The target is monothiol glutaredoxin-S10 from Arabidopsis thaliana: MDVVARLASQRAVVIFSKSTCCMSHAIKRLFYEQGVSPAIVEIDQDMYGKDIEWALARLGCSPTVPAVFVGGKFVGTANTVMTLHLNGSLKILLKEAGALWL

The starting design is a 94-residue minibinder: SISEKFAKLAEIILDTIKDLAKDNKGNKKLLKALEKNFKEIEQILESVENQLVEQDDPEEAKKEVKAEKKMLKEKIKKVLKKAKELIKKKRKRP

The site on the target has two largely helical stretches. One runs from Thr20 to Glu33 and includes Cys22, Met23 and the positively charged Arg29. The other runs from Ala78 to Gly88, where polar Asn79 and Thr83 lie among hydrophobic Met82 and Leu86. The binder meets them with its helices 1 and 2.

All structures and binding effects here are computed predictions, not measurements. Each candidate makes substitutions in the template, the best binder so far, and is compared with it.

## Candidate 1

Q: What does p.Asn37Gln + p.Gln55Tyr do in helix 2?

A: The pair is predicted to stabilize the complex and becomes the template. Gln37, like the shorter Asn, hydrogen-bonds to the backbone of target Thr20 and Cys22 and packs against Cys21 and Cys22. Tyr55 only grazes target Asn87, as Gln did. These similar contacts leave the gain unexplained.

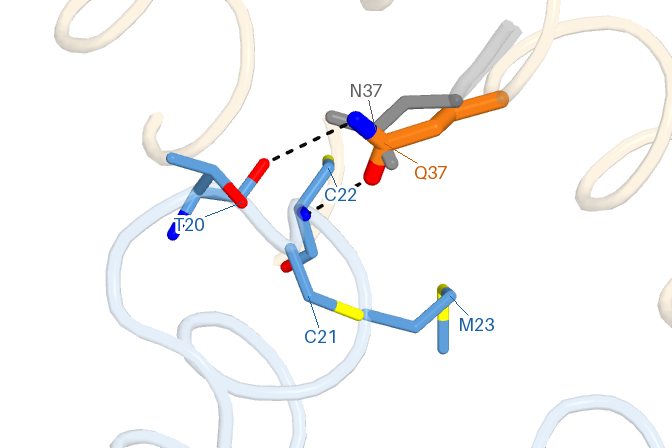
p.Asn37Gln beside target Thr20, Cys21, Cys22 and Met23, with the old side chain gray, the new one orange and target residues blue. Each close-up shows one of several predicted models, with close polar atoms joined by dashes; some don't hold up in repeat predictions, and the text doesn't count them.

## Candidate 2

Q: How does p.Phe6Tyr + p.Gln51Thr fare?

A: It ranks far worse, with no reliable binding pose. In the template, Phe6 rests on target Leu86 and Gln51 hydrogen-bonds to target Thr83. Tyr may bring a hydroxyl into a hydrophobic contact, or Thr may be too short for the bond.

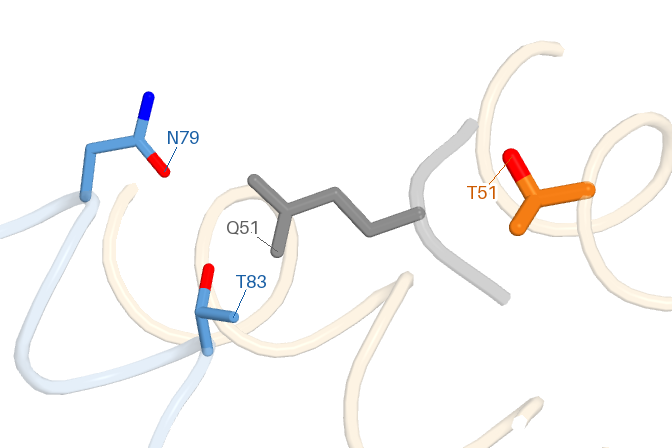
p.Gln51Thr, laid onto the template's pose, with target Asn79 and Thr83.

## Candidate 3

Q: What follows from p.Lys5Ile + p.Ile17Asn in helix 1?

A: This is predicted to be very harmful, and no convincing complex emerges. The template's Lys5 lies against target His85 and Leu86, with a backbone hydrogen bond involving His85, while Ile17 covers target Cys22. Losing either the flexible, charged side chain or the hydrophobic cover could be responsible.

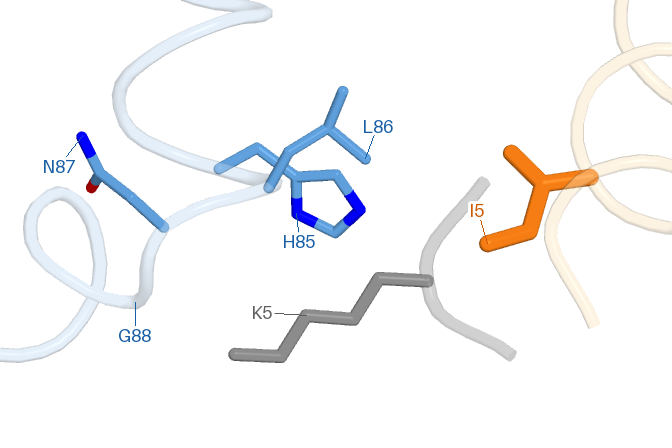
p.Lys5Ile, laid onto the template's pose, with target His85, Leu86 and Asn87.

## Candidate 4

Q: What about p.Ile2Trp + p.Lys5Trp, at the start of helix 1?

A: The candidate ranks far worse, and its placement is uncertain. Ile2 only brushes target Leu86, which Lys5 also contacts. Two large rings may crowd this corner.

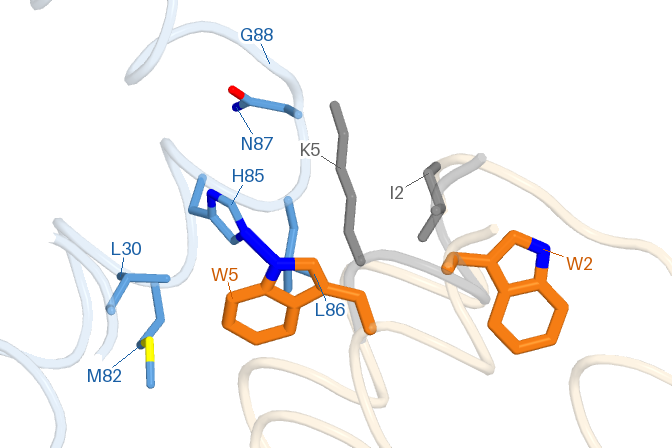
p.Ile2Trp + p.Lys5Trp with target Met82, His85 and Leu86.

## Candidate 5

Q: How does the middle of helix 1 respond to p.Asp15Glu + p.Thr16Leu?

A: These substitutions are predicted to destabilize the complex greatly. Glu15, like Asp, hardly reaches target Arg29, and Leu16 meets the same target residues as Thr: Cys22, His25 and Ala26. However, binder Ile17 loses target Cys22, and binder Leu20 loses His25. The larger Leu16 may be displacing its neighbors.

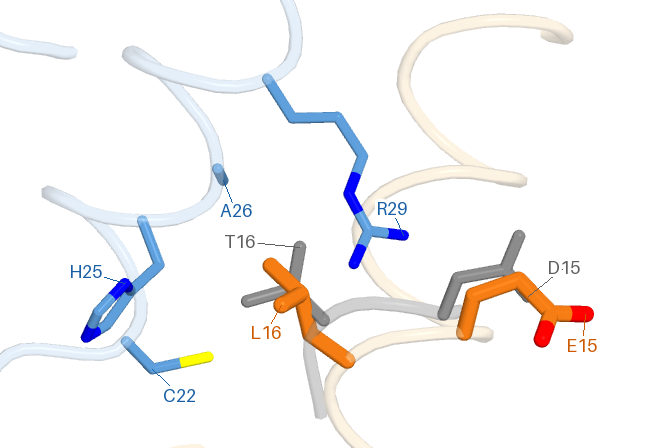
p.Asp15Glu + p.Thr16Leu with target Cys22, His25, Ala26 and Arg29.

## Candidate 6

Q: What is the effect of p.Leu34Val + p.Gln37Trp in helix 2?

A: It ranks worse. Trp37 packs against target Cys22, Met23 and Ala26 but gives up Gln's hydrogen bonds to the target backbone, and the shorter Val34 nearly loses Cys22. Added packing may be a poor trade for an amide that satisfies exposed backbone groups.

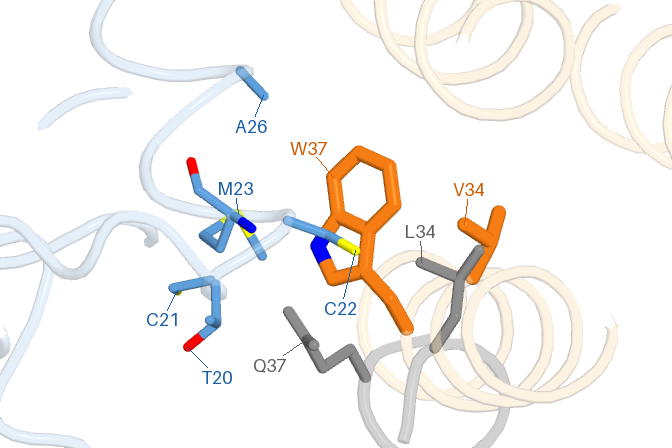
p.Leu34Val + p.Gln37Trp with target Thr20, Cys22, Met23 and Ala26.

## Candidate 7

Q: What happens with p.Thr16Glu + p.Leu20Phe in helix 1?

A: The pair is predicted to be helpful and becomes the template. Glu16 gives up Thr's contact with target Cys22, keeps His25 and Ala26, and forms a salt bridge with Arg29, which binder Asp19 relinquishes. Phe20 keeps target Cys22 and trades His25 for Thr20. Both the charge pairing and the broad ring are plausible contributors.

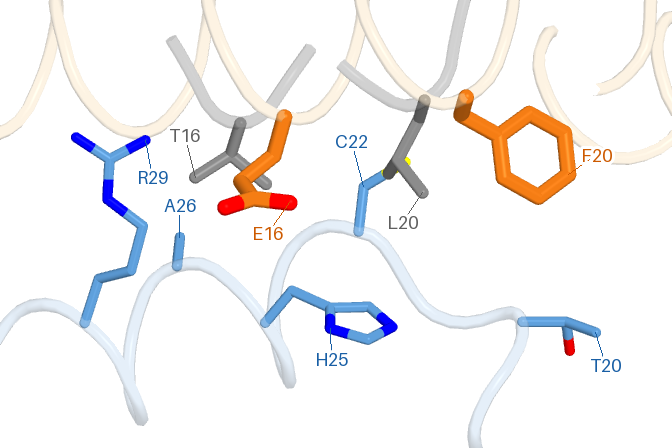
p.Thr16Glu + p.Leu20Phe with target Thr20, Cys22, His25, Ala26 and Arg29.

## Candidate 8

Q: How does the conservative pair p.Lys5Arg + p.Ile17Val compare?

A: It is predicted to destabilize the complex. Arg5 keeps Lys's hydrogen bond to the backbone of target His85 and adds one to that of Leu86. But the smaller Val17 scarcely reaches target Cys22, and binder Leu9 loses target Leu30. The lost packing may outweigh the added bond.

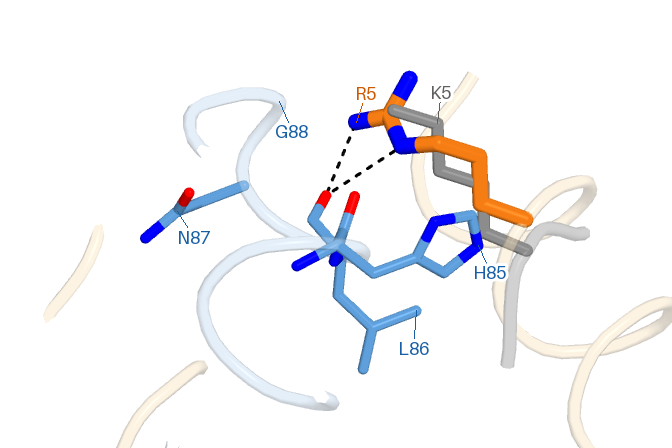
p.Lys5Arg with target His85, Leu86 and Asn87.

## Candidate 9

Q: And p.Lys5Arg + p.Ala33Glu?

A: This is predicted to be harmless, with no gain, so the template stays. Arg5 lies against target His85 and Leu86, bonding to the backbone of Leu86 instead of His85. Binder position 33 has no lasting target contact as Ala or Glu. Arg, long and positive, seems an acceptable stand-in for Lys.

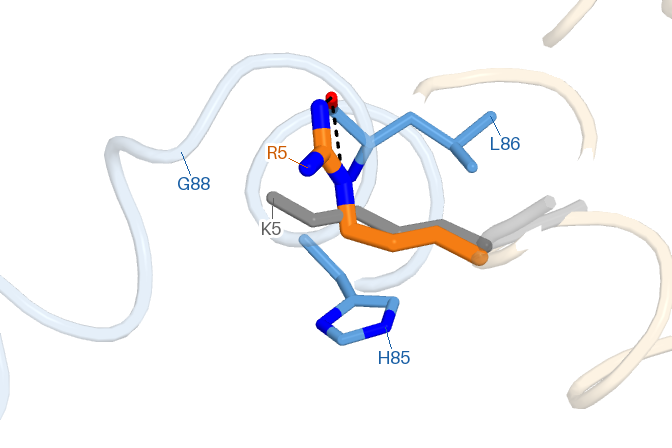
p.Lys5Arg with target His85, Leu86 and Gly88.

## Candidate 10

Q: What does p.Leu9Ile + p.Phe20Tyr do in helix 1?

A: It ranks about level with the template and is not kept. Ile9 retains target Met82, His85 and Leu86 but loses Leu30, while Tyr20 retains target Cys22 but loses Thr20. Close chemical relatives appear to preserve enough packing.

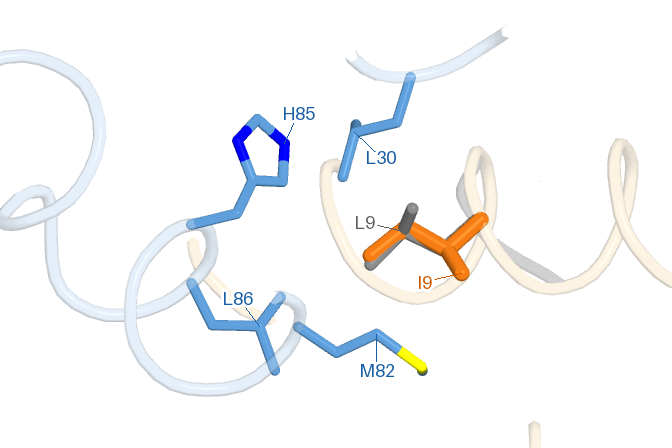
p.Leu9Ile with target Leu30, Met82, His85 and Leu86.

## Candidate 11

Q: How does p.Ile12Tyr + p.Leu45Glu, one substitution per helix, turn out?

A: It is predicted to be very harmful, leaving no dependable pose. Ile12 sits against target Ala26 and Arg29, where Tyr may not fit. Leu45 only skims target Met82, so Glu might instead disturb the binder's own hydrophobic packing.

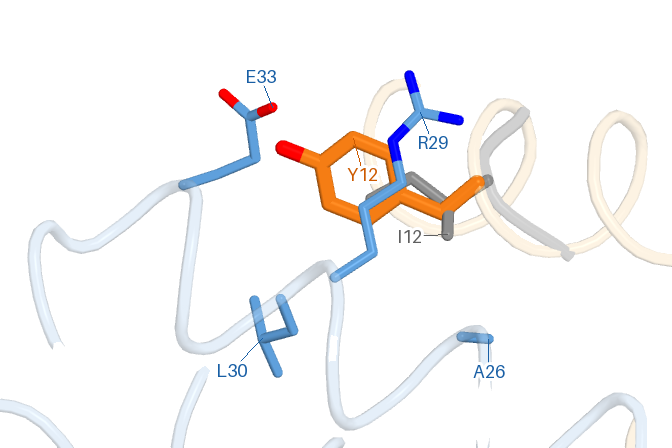
p.Ile12Tyr with target Ala26, Arg29, Leu30 and Glu33.

## Candidate 12

Q: What comes of p.Ile17Val + p.Lys25Pro?

A: The predicted effect is neutral, and the template stands. Val17 keeps Ile's contact with target Cys22 this time, and binder position 25, in a loop, makes no consistent target contact either way. Since Val17 and Arg5 are each tolerated with other partners, candidate 8's decline cannot be pinned on either alone.

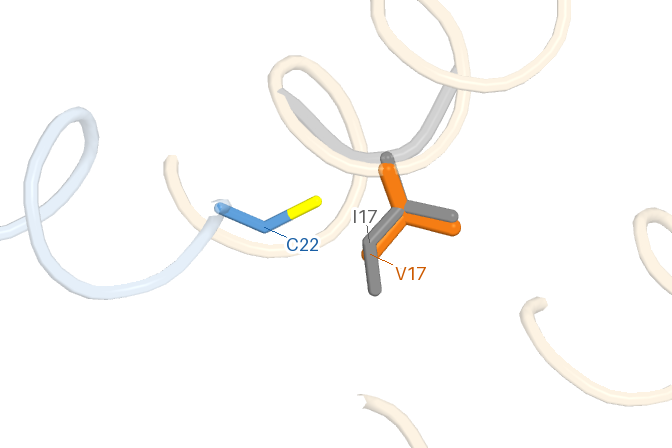
p.Ile17Val with target Cys22.

## Candidate 13

Q: Where does p.Lys5Gln + p.Leu45Trp land?

A: It ranks far worse. Gln5 loses Lys's hydrogen bond to the backbone of target His85 and only grazes His85 and Leu86. Trp45 packs more fully on target Met82 than Leu does. Gln may lack the reach or charge for this spot, though the bulky Trp could also strain the binder.

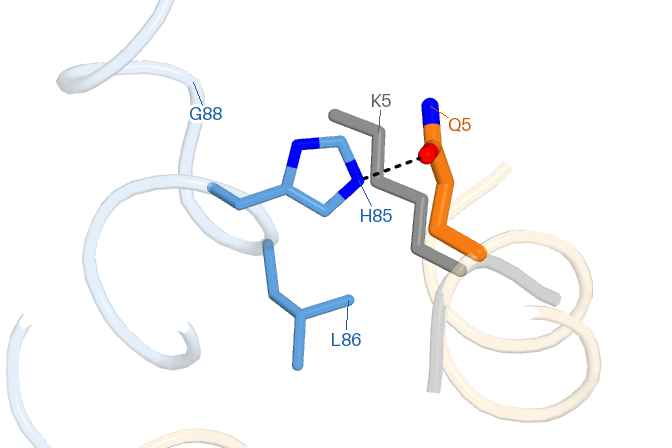
p.Lys5Gln with target His85, Leu86 and Gly88.

## Candidate 14

Q: What is predicted for p.Lys5Tyr + p.Ile17Leu?

A: The pair is predicted to destabilize the complex severely, and no trustworthy pose appears. Tyr replaces the Lys that bonds to target His85, and Leu reshapes the side chain covering target Cys22. Every candidate with an uncharged residue at binder position 5 has fallen far behind, which points to Tyr5, although each also carries another substitution.

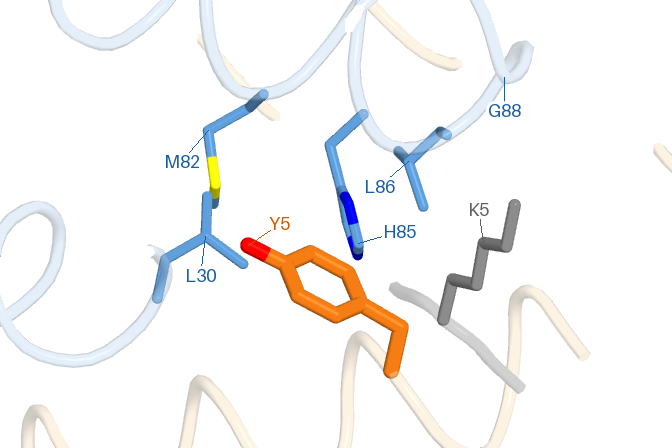
p.Lys5Tyr with target Met82, His85 and Leu86.

## Candidate 15

Q: How does p.Ile2Asn + p.Ile44Trp perform?

A: It is predicted to be harmful. Asn2 largely loses Ile's contact with target Leu86. Trp44 hydrogen-bonds to target Thr83 and the Asn79 backbone and reaches Met82 and Leu86, but leaves Met23 and Ala78. Binder Ser47 loses its bond to target Asn79, and binder Gln37 its bond to target Thr20. The large ring may make contacts at its neighbors' expense.

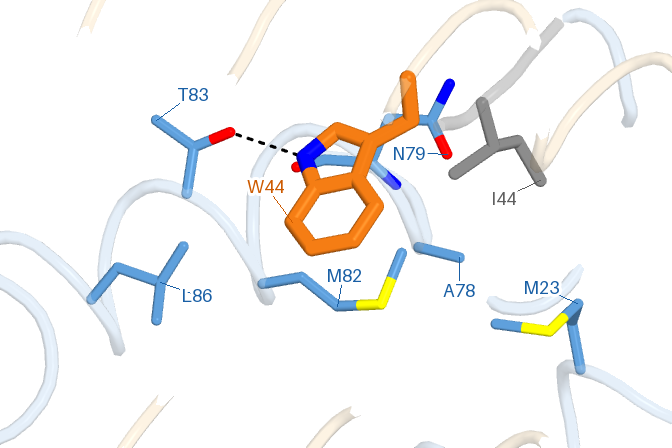
p.Ile44Trp with target Met23, Ala78, Asn79, Met82, Thr83 and Leu86.

## Candidate 16

Q: What about p.Asp15Glu + p.Tyr55Trp?

A: It ranks much the same, so the template remains. Glu15 loses the salt bridge that Asp15 makes with target Arg29 in this template, and Trp55 rests on target Asn87 where Tyr meets Thr83. Both positions seem permissive, which makes Leu16 the likelier cause of candidate 5's decline.

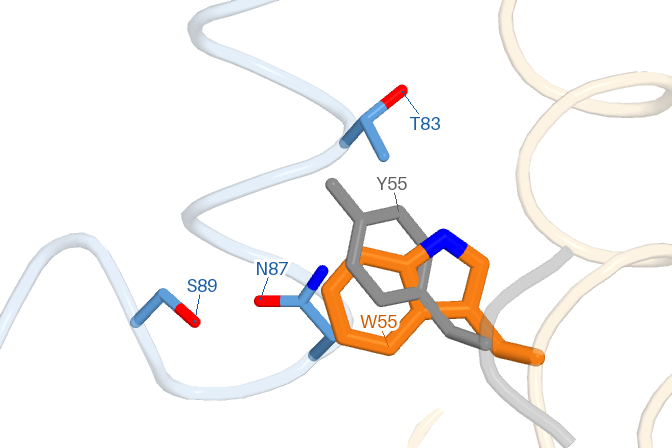
p.Tyr55Trp with target Thr83, Asn87 and Ser89.

## Candidate 17

Q: What does p.Ile13Phe + p.Glu16Ile do in helix 1?

A: It is predicted to be very harmful. Phe13 extends from target Met23 to Ala26 and Met82, while Ile16 exchanges the salt bridge to target Arg29 for contact with Cys22. Binder Ile17 loses Cys22, as it does with Leu16. This suggests that a branched hydrophobic residue fits position 16 poorly, though Phe13 may share the blame.

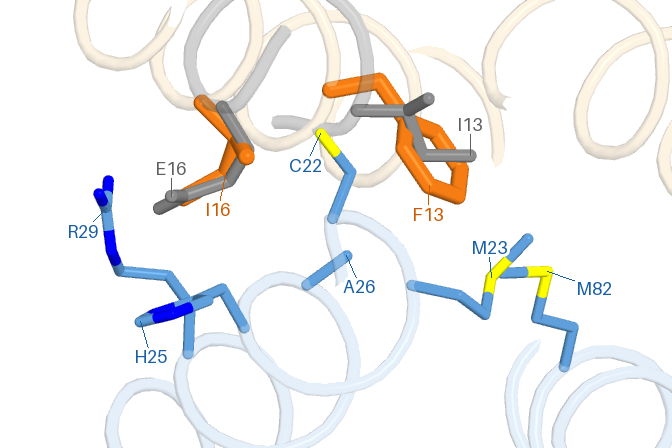
p.Ile13Phe + p.Glu16Ile with target Cys22, Met23, His25, Ala26, Arg29 and Met82.

## What the target wants

The best design is candidate 7, carrying p.Thr16Glu + p.Leu20Phe + p.Asn37Gln + p.Gln55Tyr. It ranks far better than the start, and its interface is predicted with confidence.

Its sequence is: SISEKFAKLAEIILDEIKDFAKDNKGNKKLLKALEKQFKEIEQILESVENQLVEYDDPEEAKKEVKAEKKMLKEKIKKVLKKAKELIKKKRKRP

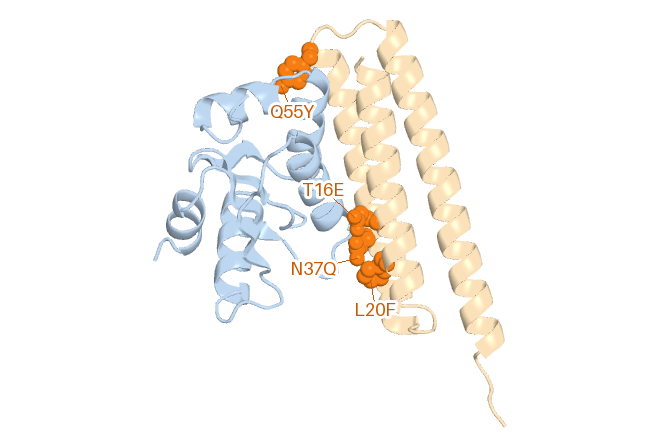
The final complex, with the target pale blue, the binder pale orange and side chains that differ from the start as orange spheres.

The predictions favor a hydrophobic center of moderately sized side chains: binder Leu9, Ile12, Ile13, Ile41, Ile44 and Val48 against target Met23, Ala26, Leu30 and Met82. Binder Ile2, Phe6 and Leu52 surround target Leu86, while Ile17 and an aromatic residue at position 20 cover target Cys22.

Around that center they favor well-placed polar groups. Binder position 5 suits Lys or Arg, reaching the backbone at target His85 or Leu86. Position 16 suits Glu, paired with target Arg29, and position 37 an amide for the backbone of target Thr20 and Cys22. Binder Ser47 and Gln51 bond to target Asn79 and Thr83.

The predictions disfavor uncharged residues at binder position 5, Leu or Ile at 16, and large rings at 12, 13, 37, 44 or 45, even when they add contacts. Because all substitutions come in pairs, these preferences for single positions remain inferences.